# Fitting an antibody to a charged, partly greasy surface

How do you grip a surface where greasy leucines and methionines lie among positively charged lysines and arginines? The first kind favor burial, while the second are costly to pull out of water. This mostly helical site belongs to a putative zinc-finger domain-containing protein from Pseudomonadota.

Target: MMNCEQATQLLSVGMERKLKLKEQAELKMHLLICSGCRQFAQQVQQLRTIIRATKDSSDKPEEKK

Starting antibody Fv: VH: QVQLVQSGAEVKKPGASVKVSCKGSGYDFEDDFMHWVRQAPGQRLEWIGEILPRYDLKKYNQKFKGRVTLTVDISASTAYMELSSLRSEDTAVYYCARLFEGFFFGDSDDIWGQGTLVTVSS VL: DVVMTQSPLSLPVTPGEPASISCRSSQSLLENNGLSTLNWYLQKPGQSPQLLIYGISNRASGVPDRFSGSGSGTDFTLKISRVEAEDVGVYYCMQLSIFSITFGQGTKVEIK

A model of the two together, with the target as the first chain:
Amino acid sequence: MMNCEQATQLLSVGMERKLKLKEQAELKMHLLICSGCRQFAQQVQQLRTIIRATKDSSDKPEEKK
Amino acid sequence: QVQLVQSGAEVKKPGASVKVSCKGSGYDFEDDFMHWVRQAPGQRLEWIGEILPRYDLKKYNQKFKGRVTLTVDISASTAYMELSSLRSEDTAVYYCARLFEGFFFGDSDDIWGQGTLVTVSS
Amino acid sequence: DVVMTQSPLSLPVTPGEPASISCRSSQSLLENNGLSTLNWYLQKPGQSPQLLIYGISNRASGVPDRFSGSGSGTDFTLKISRVEAEDVGVYYCMQLSIFSITFGQGTKVEIK
């Protein structure tokens, strides 16, 4: 079973590459029982959304009026 | 190629049990959650539960807890859903599925079995 | 449990015109502590459900760009910019959290 250090490391890795099936499954098992890591996962997801929103705004052509 | 192939249609009497199988191929069967979902005629889709084969880790929708059992046979790459004490309201198409859960920033195919009609009639 | 409510439940459309389907959750998907997200599915007649939109707004592979998703918190929308005949079927929103999965009632889209 994955511990909190491994879970937070894997969540951080997920910002840079897609997680493999086994990694996702084991991370999900940890997140089911650890609310602290769930909070960290939510923060990582929020950060990724901000990064994607910034990239989309600067990369979009004039299709938006 | 990833496939989920389910067992054939069943007709049951009230009070009986049914066991539906779902054979997975084209992926590491033991390393992804298998979900079960049903759909009664004209009704919404309803999640039954999930199982992670490698660890035999199960989670059930509370509506079905006590009547449903999820199991796997890893050597046969097959998942099973057994529903007991059947009632007419359990008449539905039962699906196995690998669902795309996206919140981990990874890839999981969203793949559904073809469905298994279970008819419960007196 | 998170209850998902769709509107409308029946949506007759004319080909070439836009369509919009609403989905409301009984709890905020941002604040329910379950790592919740919202997906959209299309179930064509006689078929298994097919993923259209994941994570509120991301199109699944092979889904035409006339489909778009939006929303936050408790209110979510699927839009079809120009409906085509092949778009008929029942559309479902699905809340997915680490703890459970719930579906809306479905919206039947058909050509009028």
């Amino acid at each position: 079973m994955m511990n909190c250090e491994q879970a937070t490391q894997l969540l951080s890795v997920g910002m840079e590459r897609k997680l493999k099936l086994k990694e996702q499954a084991e991370l999900k098992m940890h997140l089911l029982i650890c609310s602290g890591c769930r909070q960290f996962a939510q923060q990582v997801q929020q950060l990724r959304t901000i990064i994607r929103a910034t990239k989309d705004s600067s990369d979009k052509p004039e299709e938006k009026k | 190629q990833v496939q989920l192939v389910q067992s054939g249609a069943e007709v049951k009497k009230p009070g009986a049990s049914v066991k539906v199988s779902c054979k997975g191929s084209g992926y590491d069967f033991e390393d992804d959650f298998m979900h079960w979902v049903r759909q009664a005629p004209g009704q919404r889709l309803e999640w039954i539960g999930e199982i992670l084969p490698r660890y035999d880790l199960k989670k059930y929708n509370q509506k079905f807890k006590g009547r449903v059992t999820l199991t796997v046979d890893i050597s046969a790459s097959t998942a099973y859903m057994e529903l007991s004490s059947l009632r007419s309201e359990d008449t539905a198409v039962y699906y196995c599925a690998r669902l795309f859960e996206g919140f981990f920033f990874g890839d999981s195919d969203d793949i559904w079995g073809q469905g298994t009609l279970v008819t419960v009639s007196s | 449990d998170v209850v998902m409510t769709q509107s409308p439940l029946s949506l007759p459309v004319t080909p070439g015109e836009p369509a919009s389907i609403s989905c409301r959750s009984s709890q905020s998907l941002l604040e329910n502590n379950g790592l919740s997200t919202l997906n959209w599915y299309l179930q064509k007649p006689g078929q298994s459900p097919q993923l259209l939109i994941y994570g509120i707004s991301n199109r699944a592979s092979g889904v035409p760009d006339r489909f778009s998703g939006s929303g936050s918190g408790t209110d979510f929308t699927l839009k079809i910019s120009r409906v085509e005949a092949e778009d008929v079927g029942v559309y479902y929103c699905m809340q997915l959290s680490i703890f459970s999965i719930t579906f809306g009632q479905g919206t039947k889209v058909e050509i009028k």

All structures and outcomes here are a model's predictions, plausible but untested by measurement. Numbering runs sequentially along each chain. Antibody residues are marked heavy or light, and unmarked residues are the target's. Each round edits the working design, the best so far.

## Round 1

In the CDR-H3 loop, heavy Phe105 touches Gly14, Val44, Gln45 and Arg48, while heavy Asp107 pairs with Lys18. Would heavy Phe105Glu and Asp107Glu tighten or loosen the grip?

Result: Tighten it, the model predicts. Heavy Glu105 forms salt bridges with Arg48 and Arg52, and both glutamates make backbone hydrogen bonds with Leu19. Matching charges and an anchored backbone probably help. Both edits enter the working design.

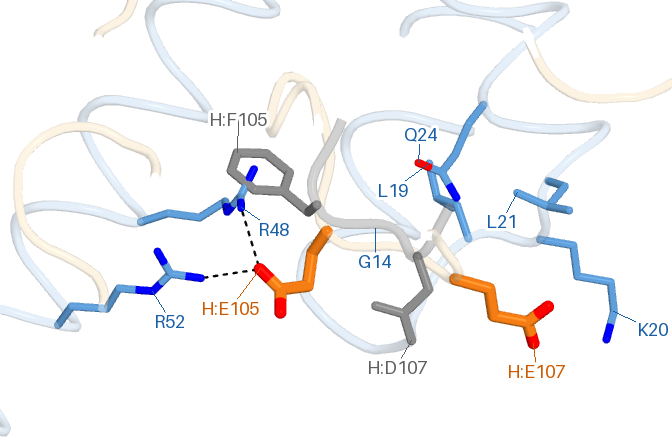
Heavy Phe105Glu and Asp107Glu near Leu19, Arg48 and Arg52, with old side chains gray, new ones orange and target residues blue. Each close-up shows one of several predicted models, with close polar atoms joined by dashes; only those that persist from model to model count as bonds in the text.

## Round 2

Heavy Tyr55 hydrogen-bonds to Glu26, and heavy Gly106 lies between the new glutamates, grazing the target. Do heavy Tyr55His, Glu105His, Gly106Tyr and Glu107Asp cost us anything?

Result: Yes, predicted binding drops. Heavy His55 keeps the Glu26 bond and heavy Tyr106 reaches Arg48 and Arg52, but this apparently cannot replace the lost arginine salt bridges and Leu19 backbone bonds. The working design stands.

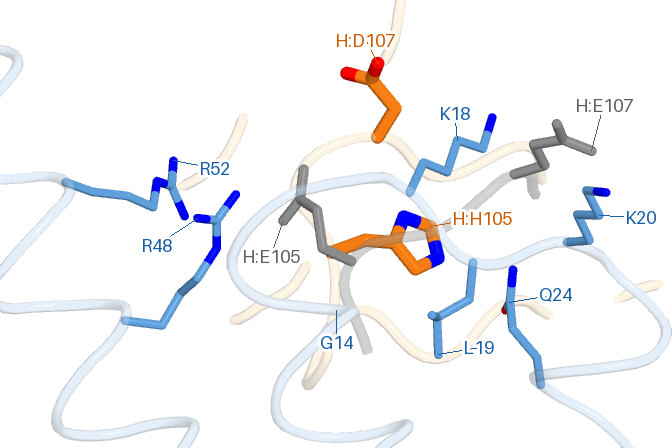
Heavy Glu105His and Glu107Asp near Lys18, Leu19 and Arg48.

## Round 3

Heavy Leu52 touches Ala25, light Leu30 and Leu35 meet Gln42, and light Tyr54, in the framework, has no lasting contact. Any binding penalty from heavy Leu52Val with light Leu30Tyr, Leu35Ile and Tyr54Phe?

Result: Yes, a large predicted penalty, so none is kept. The shorter valine hardly reaches Ala25, and both CDR-L1 replacements lose their hold on Gln42. The fit seems to loosen on two helices at once.

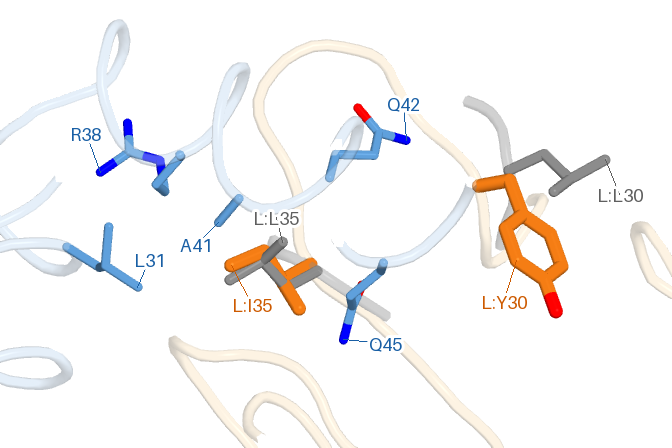
Light Leu35Ile and Leu30Tyr near Ala41 and Gln42.

## Round 4

Heavy Asp31 rests against Leu21 and Lys22, while heavy Gly106 skims Lys18, Leu19 and Gln24. Is it correct that heavy Asp31Glu with Gly106Phe outperforms the working design?

Result: No, it is predicted to underperform badly and is dropped. Heavy Glu31 loses Leu21, and heavy Phe106 finds no stable partner. The ring may distort CDR-H3, since heavy Glu105 also loses its Leu19 bond.

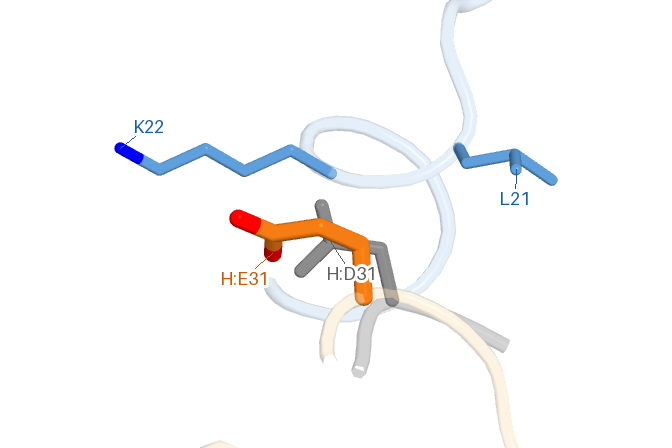
Heavy Asp31Glu beside Leu21 and Lys22.

## Round 5

Heavy Glu105 and Glu107 hold Leu19, light Leu30 bonds to Gln42, and light Phe99 covers Leu32 and Arg38. Would heavy Glu105Gln and Glu107Asp with light Leu30Ile and Phe99Arg improve, impair or maintain binding?

Result: They are expected to impair it severely. Neutral heavy Gln105 gives up the salt bridges, heavy Asp107 loses its backbone bonds, and light Arg99 sits near Arg38, where repulsion is likely. None carries forward.

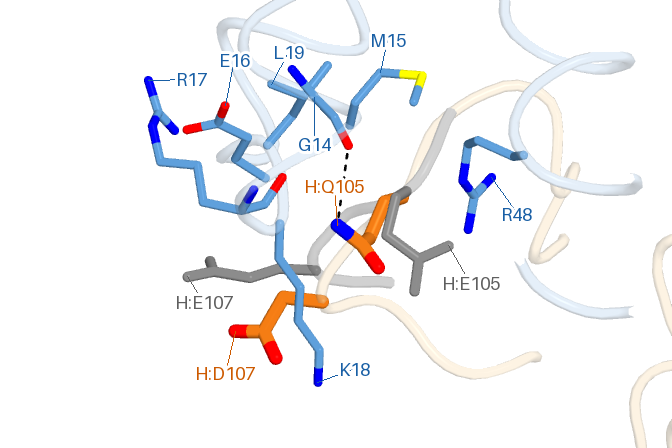
Heavy Glu105Gln and Glu107Asp near Gly14, Leu19 and Arg48.

## Round 6

Heavy Phe103 contacts Lys28 and Gln45, and heavy Glu105 pairs with Arg48 and Arg52. Do heavy Phe103Tyr and Glu105Pro affect binding?

Result: They seem to: modelled binding weakens, and both are discarded. Proline preserves the Leu19 backbone bond but cannot form salt bridges, which suggests that charge matters here. Heavy Tyr103 and Phe104 also lose Lys28, so the blame may be shared.

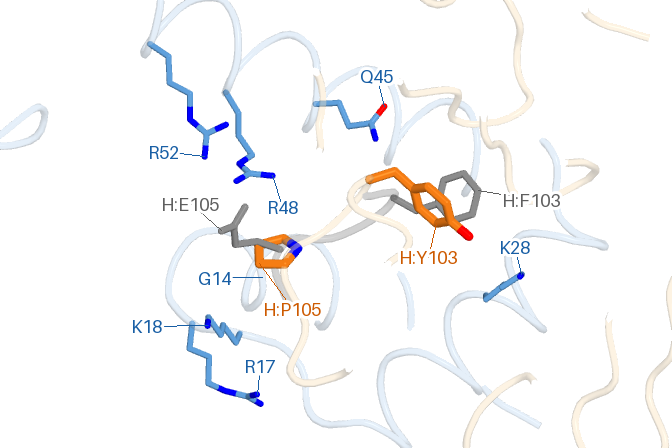
Heavy Glu105Pro and Phe103Tyr near Lys28, Arg48 and Arg52.

## Round 7

Heavy Asp32 touches Leu21 and heavy Leu57 touches Met29. Heavy Ser108 only brushes Gln24, as light Asn32 does Gln42. Would heavy Asp32Phe, Leu57Phe and Ser108Gly with light Asn32Ser strengthen or weaken the hold?

Result: Strengthen it, by prediction. Heavy Phe32 spans Leu21 and Lys22, heavy Phe57 spans Met29 and Leu32, and light Ser32 gains a backbone hydrogen bond to Gln42. Nearby, heavy Asp31 now pairs with Lys22. Broader burial of greasy surface plausibly contributes, and all four edits join the working design.

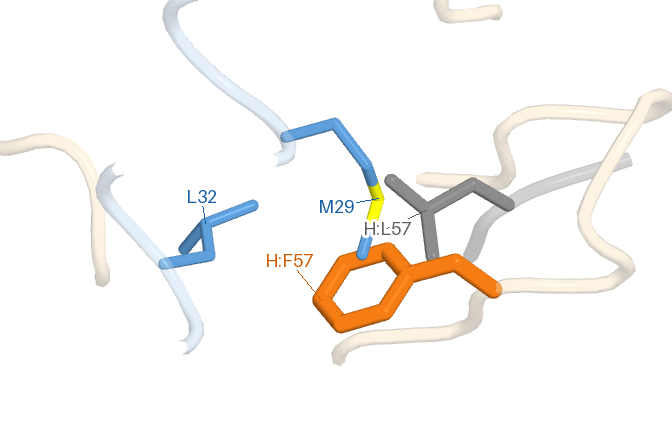
Heavy Leu57Phe beside Met29 and Leu32.

## Round 8

Heavy Arg98 and Phe100 graze Leu21, light Ser36 has no stable contact, and light Phe99 lies against Leu32 and Arg38. Is there a cost to heavy Arg98Lys and Phe100Thr with light Ser36Thr and Phe99Tyr?

Result: Yes, computed binding falls, so the working design stays. Light Tyr99 trades packing against Arg38 for a hydrogen bond, and heavy Thr100 loses touch. The new bond may be worth little where water competes for it.

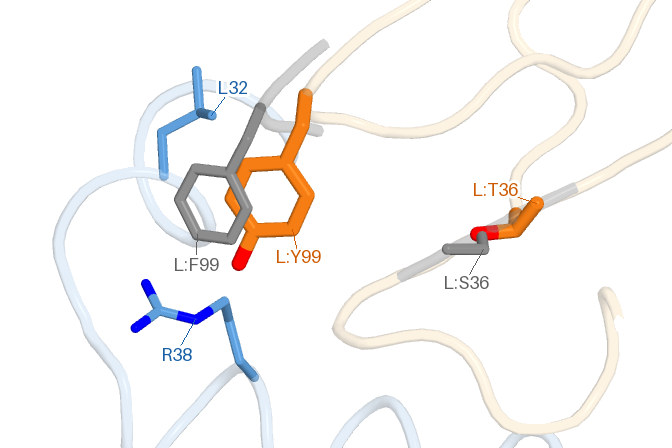
Light Phe99Tyr and Ser36Thr, shown with Leu32 and Arg38.

## Round 9

Heavy Phe32 covers Leu21 and Lys22, heavy Glu101 pairs with Lys28, heavy Gly106 skims Gln24, and light Ile98 meets Leu31, Leu32 and Arg38. Any penalty from heavy Phe32Asp, Glu101Arg and Gly106Ser with light Ile98Tyr?

Result: Yes, a steep one in the model. Heavy Arg101 abandons Lys28, and heavy Asp31 loses its Lys22 salt bridge. Reversing a charge that faces lysine is a likely culprit, though it is not tested alone. Nothing is kept.

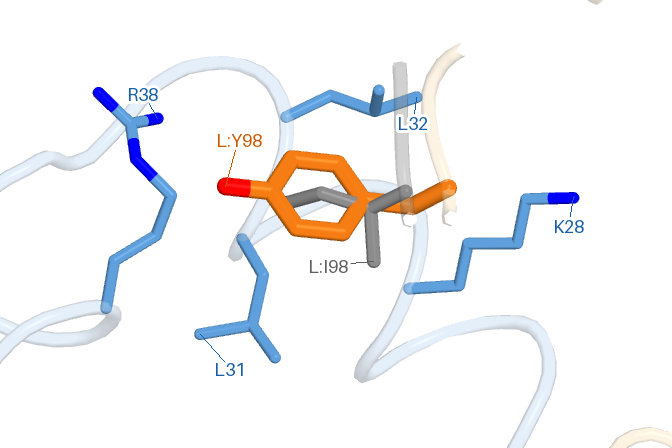
Light Ile98Tyr among Lys28, Leu31, Leu32 and Arg38.

## Round 10

Heavy Phe32, Phe33, Tyr55 and Phe57 line the target from Leu21 to Leu32. Is it correct that a variant with heavy Phe32Glu, Phe33Gln, Tyr55Ile and Phe57Tyr outperforms the working design?

Result: No, its predicted binding is far weaker, and it is set aside. Heavy Gln33 hydrogen-bonds to Lys28 but sacrifices broad packing, heavy Glu32 loses Lys22, and heavy Ile55 loses the bonds to Met1 and Glu26. Stripping away rings probably leaves this helix poorly covered.

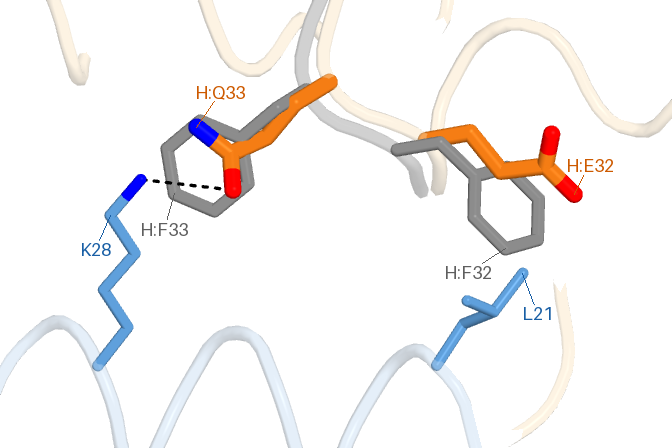
Heavy Phe33Gln and Phe32Glu near Leu21 and Lys28, with the old binder laid onto the new pose.

## Round 11

Heavy Leu52 now rests on Met29, and heavy Gly106 still skirts Lys18, Leu19 and Gln24. What is your estimate for heavy Leu52Trp and Gly106Asp: improved, impaired or maintained binding?

Result: Greatly impaired, the model suggests, so neither stays. Tryptophan reaches Ala25, Glu26 and Met29, and aspartate meets Leu21, but heavy Asp31 and Phe32 let go of Lys22. The bulky ring may displace the neighboring CDR-H1 loop.

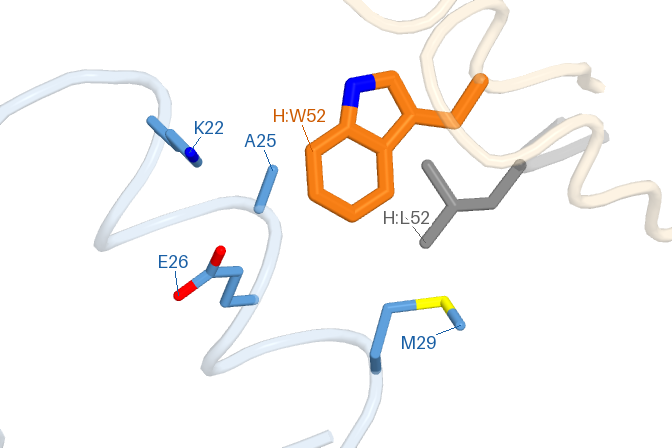
Heavy Leu52Trp near Lys22, Ala25, Glu26 and Met29.

## Round 12

Heavy Phe32 touches Leu21 and Lys22, and heavy Phe33 touches Ala25, Lys28, Met29 and Leu32. Heavy Arg98 grazes Leu21, and heavy Glu107 bonds to Leu19 and Gln24. Do heavy Phe32Met, Phe33Tyr, Arg98Tyr and Glu107Val affect binding?

Result: Apparently so: predicted binding weakens. Heavy Tyr33 bonds to the Ala25 backbone but leaves Met29 and Leu32, while heavy Val107 loses the backbone bonds. These losses probably outweigh the gain, and the edits are dropped.

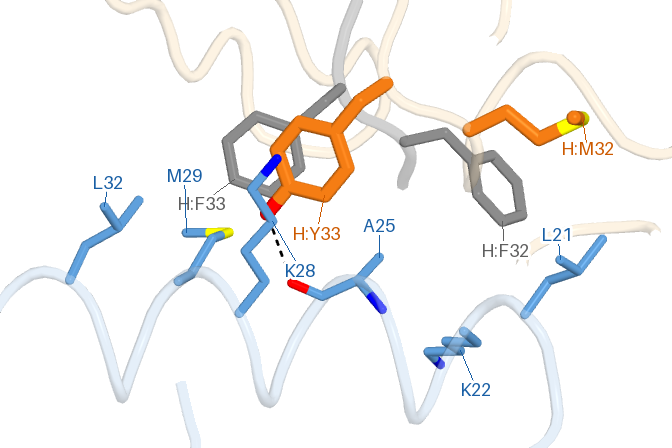
Heavy Phe33Tyr and Phe32Met near Leu21, Ala25 and Met29.

## Round 13

Heavy Leu52 touches Met29, heavy Phe100 and Gly106 hardly reach Gln24, and light Leu96 has no lasting contact. Would heavy Leu52Phe, Phe100Ile and Gly106Val with light Leu96Ala make the grip firmer or looser?

Result: Firmer, the model predicts, and all four enter the working design. Heavy Phe52 spans Ala25 and Met29, heavy Val106 nestles against Leu19 and Gln24, and heavy Arg54 no longer crowds the like-charged Lys22. Moderate additions of nonpolar bulk seem to fill gaps, though no single edit can be credited.

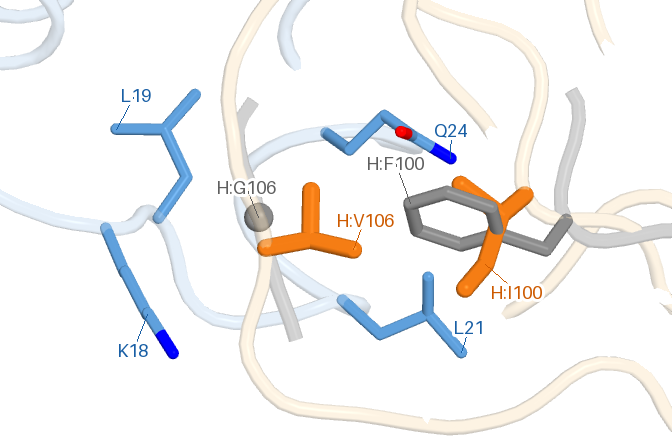
Heavy Gly106Val and Phe100Ile near Leu19, Leu21 and Gln24.

## Round 14

Heavy Phe52 covers Ala25 and Met29, heavy Val106 and Glu107 hold Leu19, and light Phe99 meets Leu32 and Arg38. Do heavy Phe52Leu, Val106Gly and Glu107Pro with light Phe99Leu cost us anything?

Result: Yes, some predicted binding is lost, so none is retained. The reversions undo the recent packing, and light Leu99 makes no stable contact. Heavy Pro107 loses backbone bonds to Leu19 and Leu21, perhaps partly because proline lacks an amide hydrogen.

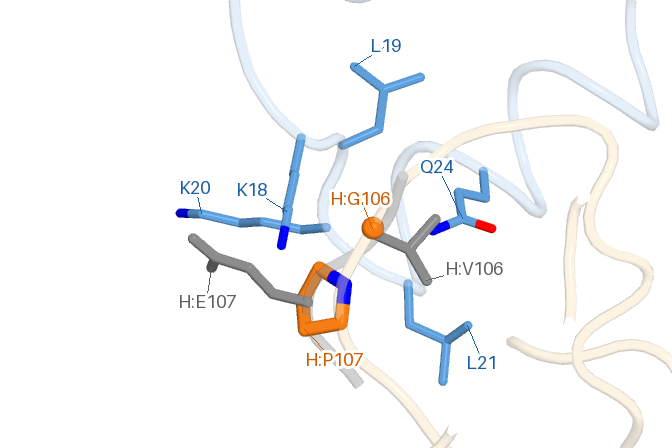
Heavy Glu107Pro and Val106Gly near Leu19, Lys20 and Leu21.

## Round 15

Heavy Phe32 and Phe33 lie along the stretch from Leu21 to Leu32, heavy Gly102 bonds to Gln24, and heavy Phe103 leans on Gln45 and Arg48. Any penalty from heavy Phe32Tyr, Phe33Ser, Gly102Tyr and Phe103Thr?

Result: Yes, a large computed penalty. The tyrosines preserve existing contacts, but heavy Ser33 disengages, heavy Thr103 stops packing against Arg48, and light Leu30 loses Gln45, Gln46 and Thr49. Small polar side chains probably cannot fill the space the rings leave. The working design stands.

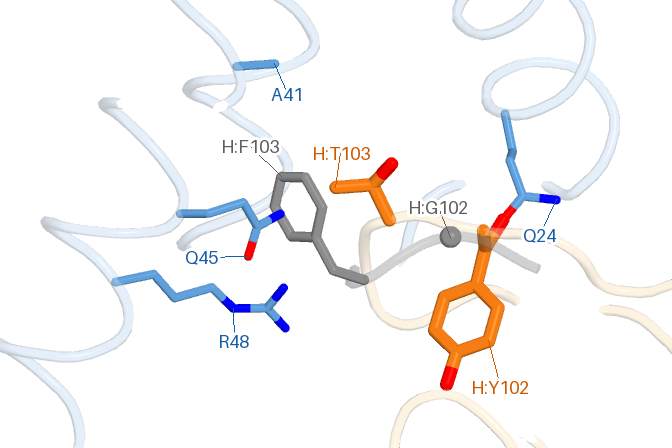
Heavy Phe103Thr and Gly102Tyr near Gln24, Gln45 and Arg48.

## Round 16

Heavy Phe104 sits among Leu11, Gly14, Leu19, Leu27, Val44 and Arg48. Heavy Phe32 touches Leu21, heavy Phe52 touches Met29, and light Phe99 touches Leu32. Is it correct that heavy Phe32Tyr, Phe52Ser and Phe104Pro with light Phe99Leu outperform the working design?

Result: No, they are predicted to underperform and are discarded. Heavy Pro104 stays in the pocket but misses Val44 and Arg48, while heavy Ser52 and light Leu99 largely lose contact. Reduced nonpolar burial is the likely cause.

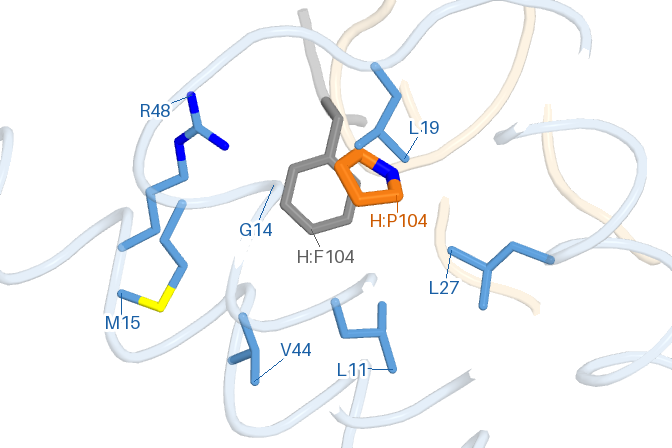
Heavy Phe104Pro among Leu11, Leu19, Leu27 and Val44.

## What this target wants

The best design comes from round 13 and also carries the edits of rounds 1 and 7. It is predicted to bind far better than the start, with a confidently modelled interface.

Final design: VH: QVQLVQSGAEVKKPGASVKVSCKGSGYDFEDFFMHWVRQAPGQRLEWIGEIFPRYDFKKYNQKFKGRVTLTVDISASTAYMELSSLRSEDTAVYYCARLIEGFFEVEGDDIWGQGTLVTVSS VL: DVVMTQSPLSLPVTPGEPASISCRSSQSLLESNGLSTLNWYLQKPGQSPQLLIYGISNRASGVPDRFSGSGSGTDFTLKISRVEAEDVGVYYCMQASIFSITFGQGTKVEIK

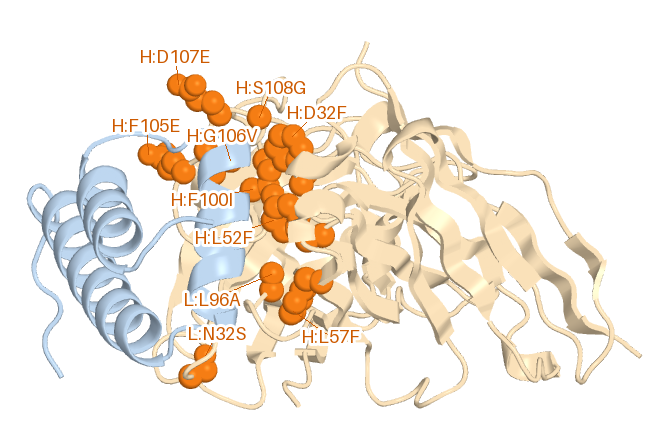
The final complex, with the target pale blue, the binder pale orange and side chains that differ from the start as orange spheres.

Because edits always come in groups, preferences at single positions are inferences. The predictions favor aromatic cover from Leu21 to Leu32: phenylalanine at heavy 32, 33, 52 and 57 and light 99, plus heavy Tyr55 bonding to Glu26. In CDR-H3, they favor heavy Phe103 against Gln45 and Arg48, heavy Phe104 in the leucine-lined pocket, and compact, nonpolar valine at heavy 106.

They also favor acids facing lysines, with heavy Asp31 at Lys22 and heavy Glu50 and Glu101 at Lys28. Heavy Glu105 and Glu107 anchor the loop to Leu19 through their backbones, although the arginine salt bridges of round 1 do not appear in the final model.

The predictions argue against positive charges facing Lys28 or Arg38, small or polar replacements for the contacting phenylalanines, tryptophan at heavy 52, rings at heavy 106, and changes that break the backbone pairing with Leu19.